# Mutations in a nanobody against a Sphingomonas Rap1a immunity protein domain

The nanobody covered a helical face and neighbouring loops of its target, a Rap1a immunity protein domain-containing protein from an unclassified Sphingomonas. This surface mixed basic side chains with hydrophobic patches. All structures and outcomes here were computed rather than measured, and real binding may differ.

Target sequence: MRRFVVAAVLCNLMPGIADAMTVSEFLAKTRALKAEGMLAMFSSDATLLKREIGGIAAEYRAKRLADKAGGRPPHSCPPDHAKMSGDTLLAALEQIPRAQQDVSLKDGFAATMHRLYPCAR

Starting nanobody: QVQLVESGGGLVQPGGSLRLSCAASGFPFSKYSMNWYRQVPGQGLEWVTSIYTDGSTIYADSVKGRFTVSRDNPKSTVSLQMNSLKPEDTGVYYCMALKDFFSWEDHWGQGTQVTVSS

The two are predicted to dock like this:
Amino acid sequence: MRRFVVAAVLCNLMPGIADAMTVSEFLAKTRALKAEGMLAMFSSDATLLKREIGGIAAEYRAKRLADKAGGRPPHSCPPDHAKMSGDTLLAALEQIPRAQQDVSLKDGFAATMHRLYPCAR
Amino acid sequence: QVQLVESGGGLVQPGGSLRLSCAASGFPFSKYSMNWYRQVPGQGLEWVTSIYTDGSTIYADSVKGRFTVSRDNPKSTVSLQMNSLKPEDTGVYYCMALKDFFSWEDHWGQGTQVTVSS
Repeated sequence: MRRFVVAAVLCNLMPGIADAMTVSEFLAKTRALKAEGMLAMFSSDATLLKREIGGIAAEYRAKRLADKAGGRPPHSCPPDHAKMSGDTLLAALEQIPRAQQDVSLKDGFAATMHRLYPCAR
Repeated sequence: QVQLVESGGGLVQPGGSLRLSCAASGFPFSKYSMNWYRQVPGQGLEWVTSIYTDGSTIYADSVKGRFTVSRDNPKSTVSLQMNSLKPEDTGVYYCMALKDFFSWEDHWGQGTQVTVSS
């Protein structure tokens, strides 16, 4: 019993194939945090969500700026000094059809930016 | 009014270390996430690392374990300790201030050159 429990714990602690967070997973975790209120902002789940979406946004920003500097069409064209609140981003991600929310958060974020801020033809 | 000034760049051999610093003024520093980006020859702009207002950090996979970001809110500075430098780390390093992780309102420094070469 102890060896079986230890083996099960080690299997649970060993990472399998690392999967990117999906849109549906991000939305579910964010809804849970909002339901828990202000103290949840200091939880490990809040830290994870900040890391996931923060890294994705930073990489997306870098690629968009590099394309503009290189004379290539950027993926999206937000106005200068555009702001996207957390609530606005969540609402925009929720507009992705539920059957399509299994895509990675990275891909869902990019598609949302393209939809919200299309570039002129 | 808003200023971000990077310093600490230079020429270093592979395996060496550098410490970059970014001095900030003209905005409430403790309310902003601080970010490091680099312009890499032939590859364009890359995100390197971010440090949030609560002190939590994230790193691009290419620098994890080698780079450490830190902030000093009383002094309005962010630092990047770069160890085990590789030729592919060569580039112009920019610090950037962002009010929160969903904001697109950003402030950029002018950059500091890092060259890793034999």

Initially, the binder's framework residues Tyr37, Leu45, Trp47 and Trp108 lay along the target helix from Gly55 to Leu65. CDR2 sat near target Lys50, while CDR3 reached from the helix to the loop around target Met84. Each step was compared with the parent sequence, meaning the best design up to that point.

## 1. Position 102

Serine in place of Phe102 was inferior by the score. This CDR3 phenylalanine had rested against target Ile53, Met84, Gly86 and Leu89, a hydrophobic patch that a small polar residue probably covered poorly. The variant could not be placed reliably.

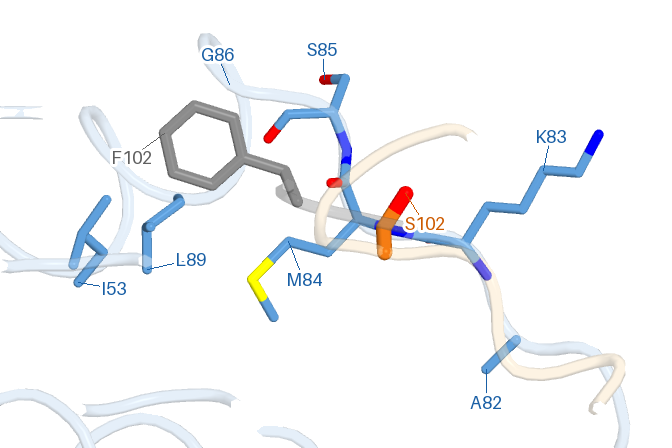
Serine (orange) in place of Phe102 (gray), overlaid on the parent pose, with target Ile53, Met84 and Leu89 (blue). In every panel, a dashed line is a polar contact in that particular model; the text follows the consensus of the predictions, so the two can differ.

## 2. Position 103

Glycine in place of Ser103 in CDR3 also scored as inferior. The serine's backbone had hydrogen-bonded to target Arg61. Glycine could make that bond too, so added flexibility may have been the cost, though its pose was uncertain.

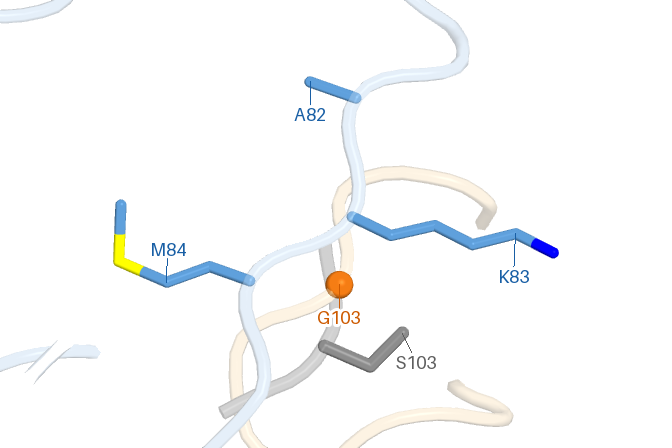
Glycine in place of Ser103, with target Ala82, Lys83 and Met84.

## 3. Positions 56 and 57

Arginine in place of Ser56 and serine in place of Thr57, both in CDR2, gave an inferior score. Ser56 had only grazed target Thr47, and the Thr57 backbone had bonded to target Arg51. No dependable pose emerged to explain the decline.

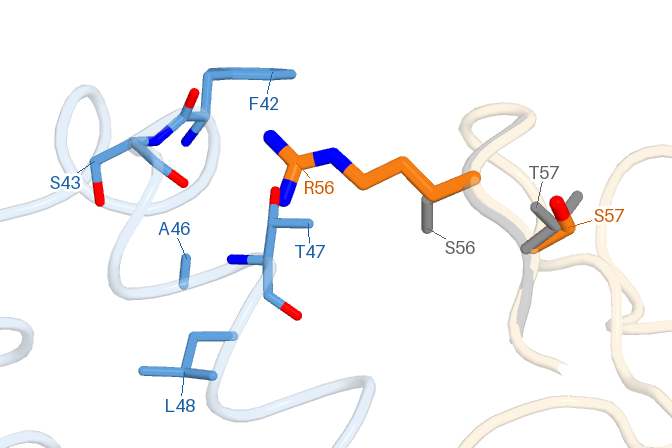
Arginine and serine in place of Ser56 and Thr57, overlaid on the parent pose near target Ser43 and Thr47.

## 4. Positions 58 and 103

With threonine in place of Ile58 and methionine in place of Ser103, the design was inferior by the score. Ile58 in CDR2 had touched target Arg51 and Gly54, and Ser103 had bonded to target Arg61. The new contacts were uncertain, and either mutation could have been responsible.

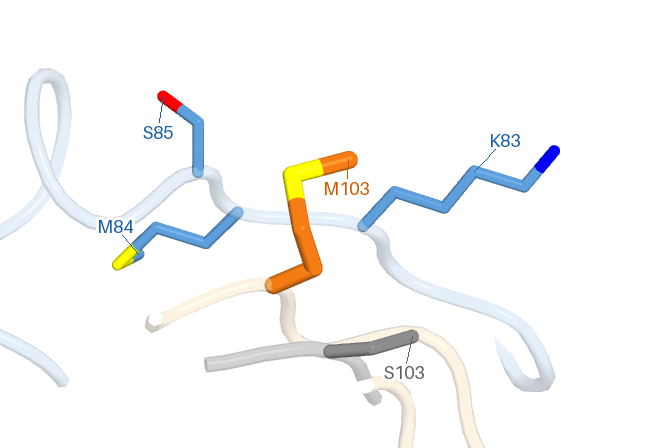
Methionine in place of Ser103, with target Lys83, Met84 and Ser85.

## 5. Position 102

Leucine in place of Phe102 was far superior by the score and entered the parent sequence. Leucine kept the backbone hydrogen bond to target Met84 and the packing against Met84 and Leu89, but left Ile53 and Gly86. Elsewhere, binder Tyr52 gained contact with target Lys50, and binder Phe101 with target Leu49 and Gly54, while binder Ile58 lost target Arg51. Leucine may have let the neighbouring residues settle more favorably.

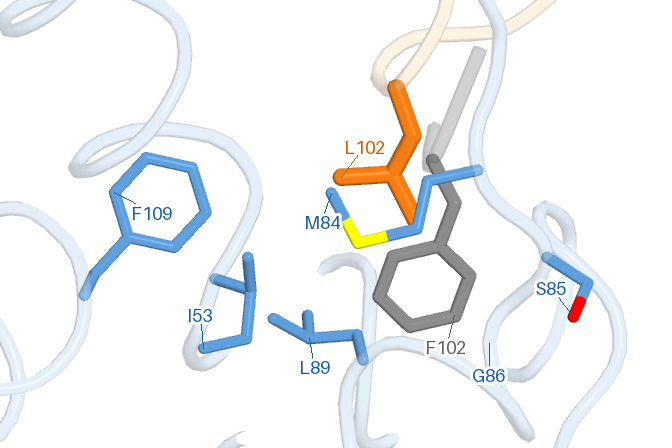
Leucine in place of Phe102, with target Ile53, Met84 and Leu89.

## 6. Positions 56 and 102

Threonine in place of Ser56, with serine in place of Leu102, scored as far inferior. The threonine met target Arg51. The serine still touched target Met84 but lost Leu89, and binder Phe101 lost target Leu49 and Lys50. Reduced hydrophobic packing would fit step 1, although the two mutations were not separated.

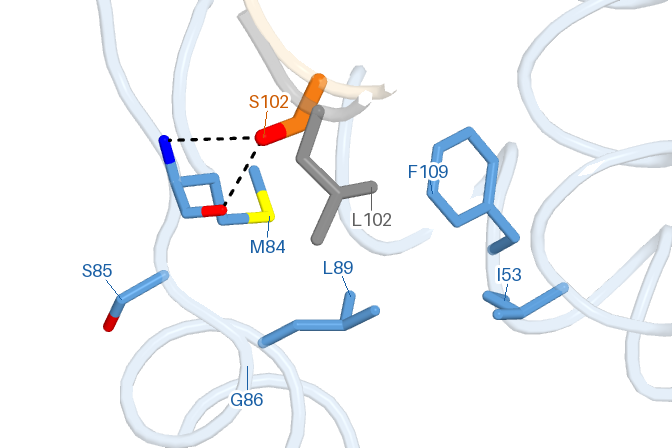
Serine in place of Leu102, with target Met84, Leu89 and Phe109.

## 7. Positions 52 and 98

A far inferior score followed valine in place of Tyr52 and glutamine in place of Leu98. Tyr52 in CDR2 had lain against target Lys50, and Leu98 in CDR3 against target Arg61. Both basic side chains offer nonpolar stems, which the replacements may have covered less well. The pose was unresolved.

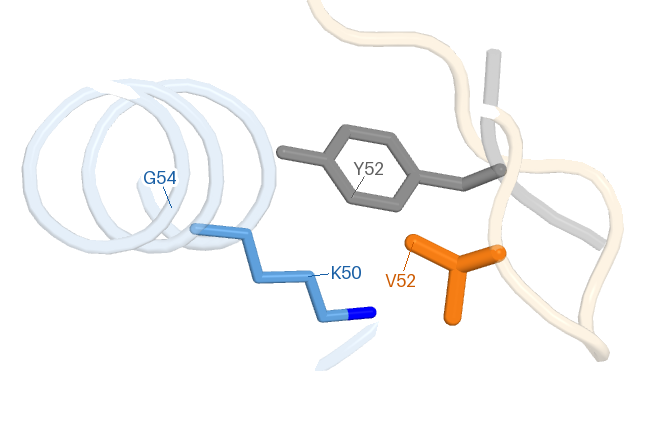
Valine in place of Tyr52, with target Lys50 and Gly54.

## 8. Positions 52 and 98

Arginine in place of Tyr52 and isoleucine in place of Leu98 were likewise far inferior together, and gave no trustworthy pose. Arginine may have been repelled by target Lys50, or the differently branched isoleucine may have fitted poorly against target Arg61.

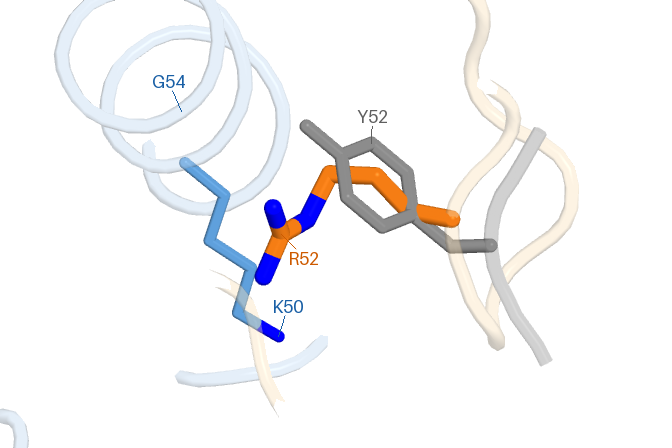
Arginine in place of Tyr52, with target Lys50 and Gly54.

## 9. Positions 32 and 105

Phenylalanine in place of both Tyr32 and Glu105 proved far inferior by the score. Tyr32 in CDR1 had made no consistent target contact, and Glu105 in CDR3 had bonded backbone to backbone with target Asp80. These contacts did not explain the loss, and the new ones were uncertain.

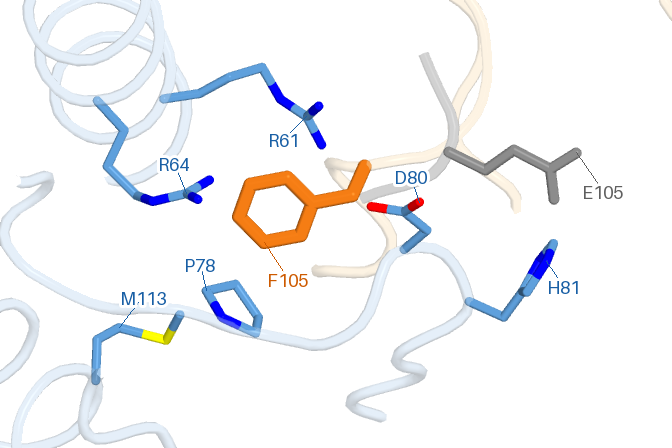
Phenylalanine in place of Glu105, with target Arg61, Arg64 and Asp80.

## 10. Positions 98 and 103

Proline in place of Leu98, with arginine in place of Ser103, scored as far inferior. Both original residues had engaged target Arg61. Proline may have distorted CDR3, or arginine may have been repelled by this basic region, but no reliable pose was available to tell.

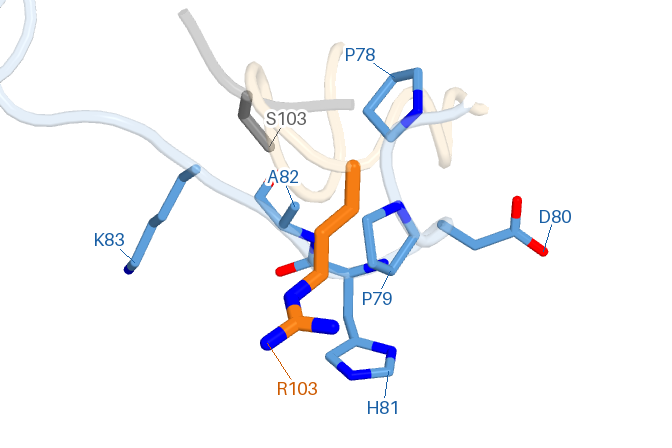
Arginine in place of Ser103, overlaid on the parent pose near target Asp80 and Lys83.

## 11. Position 102

Tyrosine in place of Leu102 was about equivalent by the score, and leucine was retained. Tyrosine preserved the backbone bond to target Met84 but packed against target Ala57 and Phe109 instead of Met84 and Leu89. The patch apparently accepted more than one arrangement of a bulky side chain.

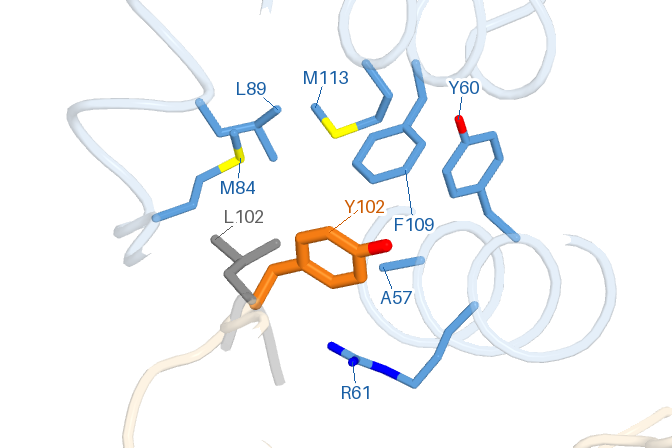
Tyrosine in place of Leu102, with target Ala57, Met84 and Phe109.

## 12. Positions 101 and 106

Tyrosine in place of Phe101 and glutamate in place of Asp106 made the design superior by the score, and both CDR3 mutations were carried forward. Tyrosine kept most of the ring's packing, losing target Leu49, and added hydrogen bonds to the backbone of target Ser44 and Lys50. Its own backbone bonded to target Arg61. Where aspartate had only brushed that arginine, the longer glutamate formed a salt bridge. Either mutation, or both, could account for the gain.

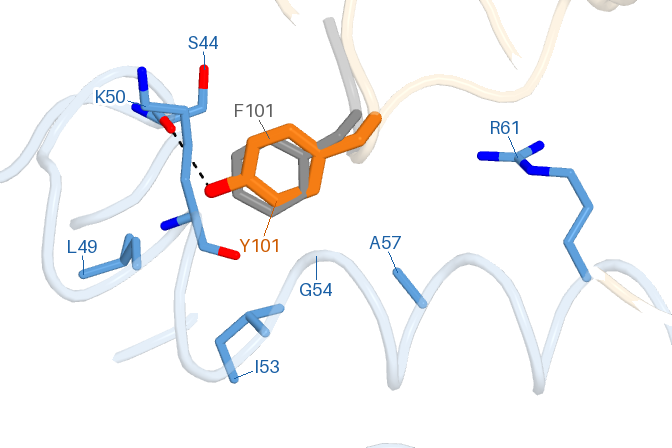
Tyrosine in place of Phe101, with target Ser44, Lys50 and Arg61.

## 13. Position 104

Leucine in place of Trp104 in CDR3 was far inferior by the score. Leucine still touched target Pro78, Ala82 and Met113 and reached Tyr117, but lost Tyr60 and Arg61. New contacts, including a salt bridge from binder Glu106 to target Arg64, did not compensate. The broad indole probably mattered because it spanned helix and loop.

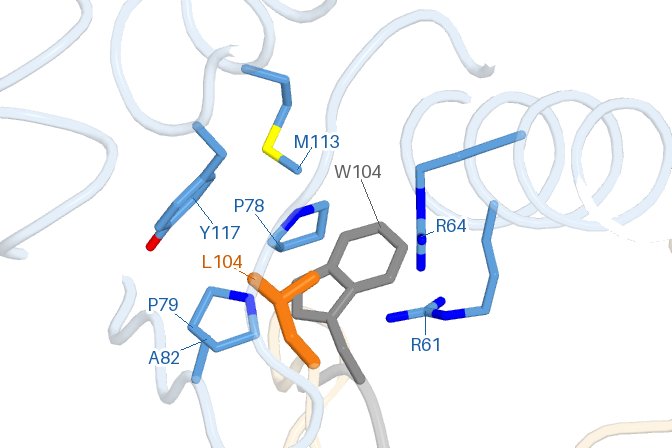
Leucine in place of Trp104, with target Arg61, Pro78 and Met113.

## 14. Positions 52 and 105

Glutamine in place of Tyr52 and tyrosine in place of Glu105 produced a far inferior score. The original residues had contacted target Lys50 and Asp80, respectively. With the variant's placement uncertain, neither mutation could be singled out.

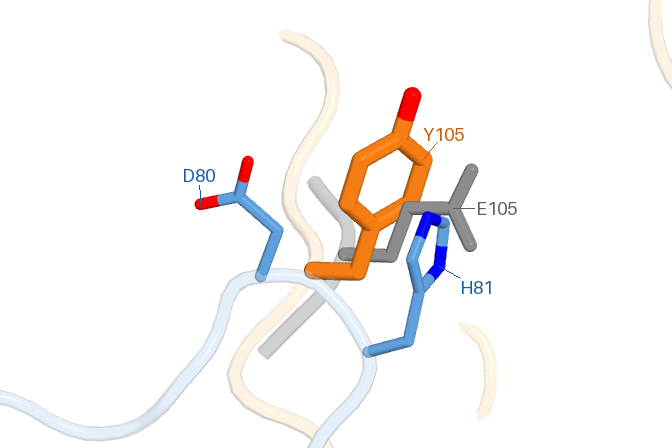
Tyrosine in place of Glu105, with target Asp80 and His81.

## 15. Positions 102 and 106

With proline in place of Leu102 and tyrosine in place of Glu106, the design scored as far inferior and lacked a dependable pose. Proline has no amide hydrogen and may have disrupted the backbone bond to target Met84, while tyrosine could not keep the salt bridge to target Arg61.

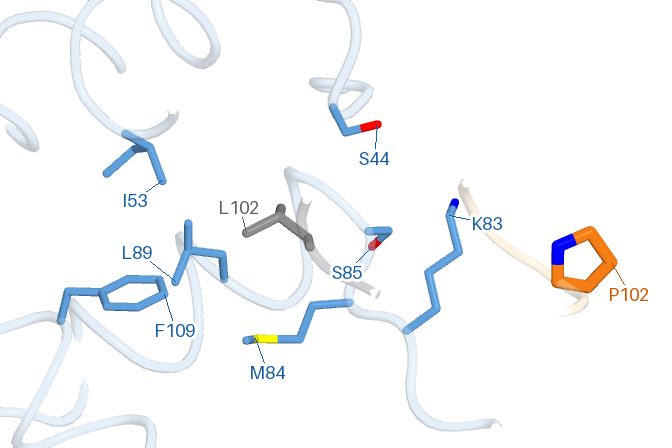
Proline in place of Leu102, overlaid on the parent pose near target Met84 and Leu89.

## 16. Position 52

Tryptophan in place of Tyr52 was far inferior by the score. It kept contact with target Lys50 and added Gly54, but binder Leu45 lost target Ala62, and binder Asp100 lost a hydrogen bond to target Ser44. The larger ring may have shifted the nanobody.

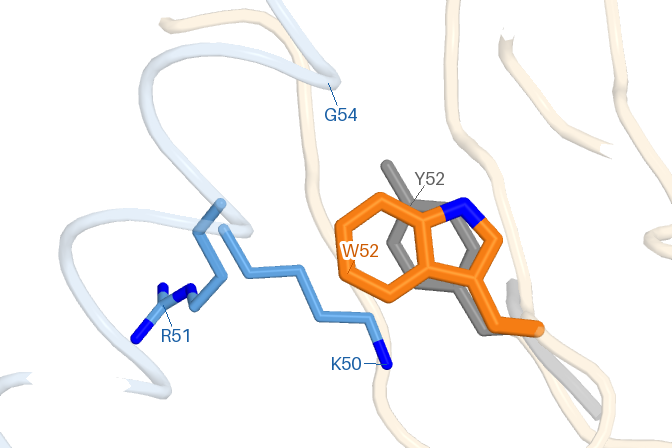
Tryptophan in place of Tyr52, with target Lys50, Arg51 and Gly54.

## 17. Position 101

Threonine in place of Tyr101 gave an inferior score. Hydrogen bonds to target Ser44 and Arg61 survived, but the bond to target Lys50 and the packing against Ser44, Lys50, Ile53 and Gly54 disappeared. A hydroxyl without the ring was apparently insufficient.

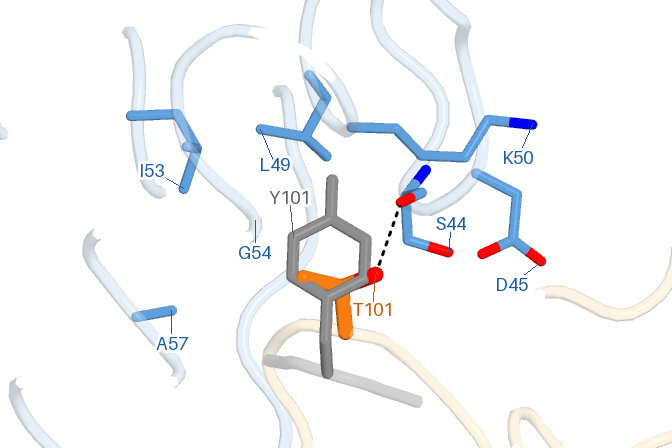
Threonine in place of Tyr101, with target Ser44, Lys50 and Ile53.

## 18. Position 104

Aspartate in place of Trp104 scored as far inferior. Its contacts could not be established, but a small charged group was probably ill suited to the largely nonpolar site that tryptophan had filled among target Tyr60, Pro78, Ala82 and Met113.

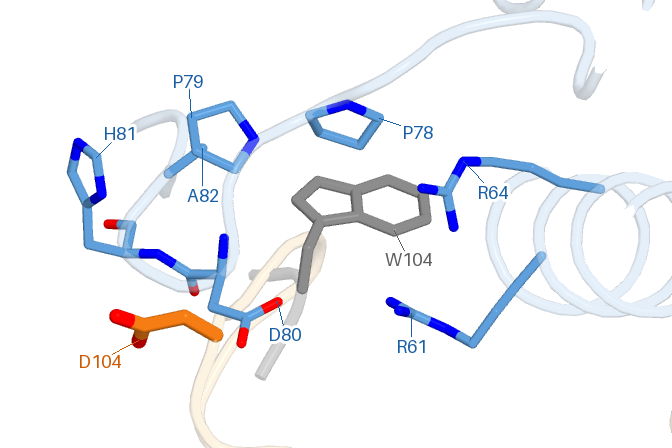
Aspartate in place of Trp104, overlaid on the parent pose near target Arg61, Pro78 and Ala82.

## The resulting design and the target's preferences

The best design came from step 12 and was far superior to the start by the score, with a confidently predicted interface. Its new residues were Tyr101, Leu102 and Glu106.

Final nanobody: QVQLVESGGGLVQPGGSLRLSCAASGFPFSKYSMNWYRQVPGQGLEWVTSIYTDGSTIYADSVKGRFTVSRDNPKSTVSLQMNSLKPEDTGVYYCMALKDYLSWEEHWGQGTQVTVSS

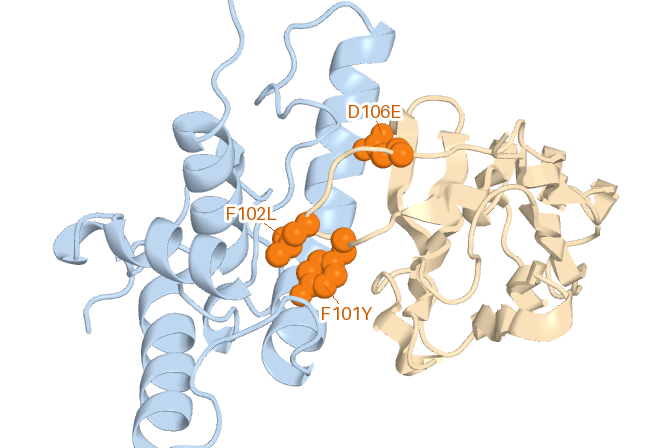
The final complex, with the target pale blue, the binder pale orange and the mutated side chains as orange spheres.

The predictions favored an interface carried by CDR3, supported by framework contacts along the helix that were never mutated. At binder position 101 they favored an aromatic ring, at 102 leucine or tyrosine with a backbone bond to target Met84, and at 104 tryptophan spanning helix and loop. Tyr101 was favored jointly with Glu106, whose charge reached target Arg61. In CDR2, tyrosine remained the preferred residue at 52, against target Lys50.

The predictions disfavored small polar residues at binder positions 101, 102 and 104, leucine at 104, glycine at 103 and tryptophan at 52. Prolines in CDR3, added arginines, replacements of Leu98 and aromatics at 105 also fared poorly, though only paired mutations tested them.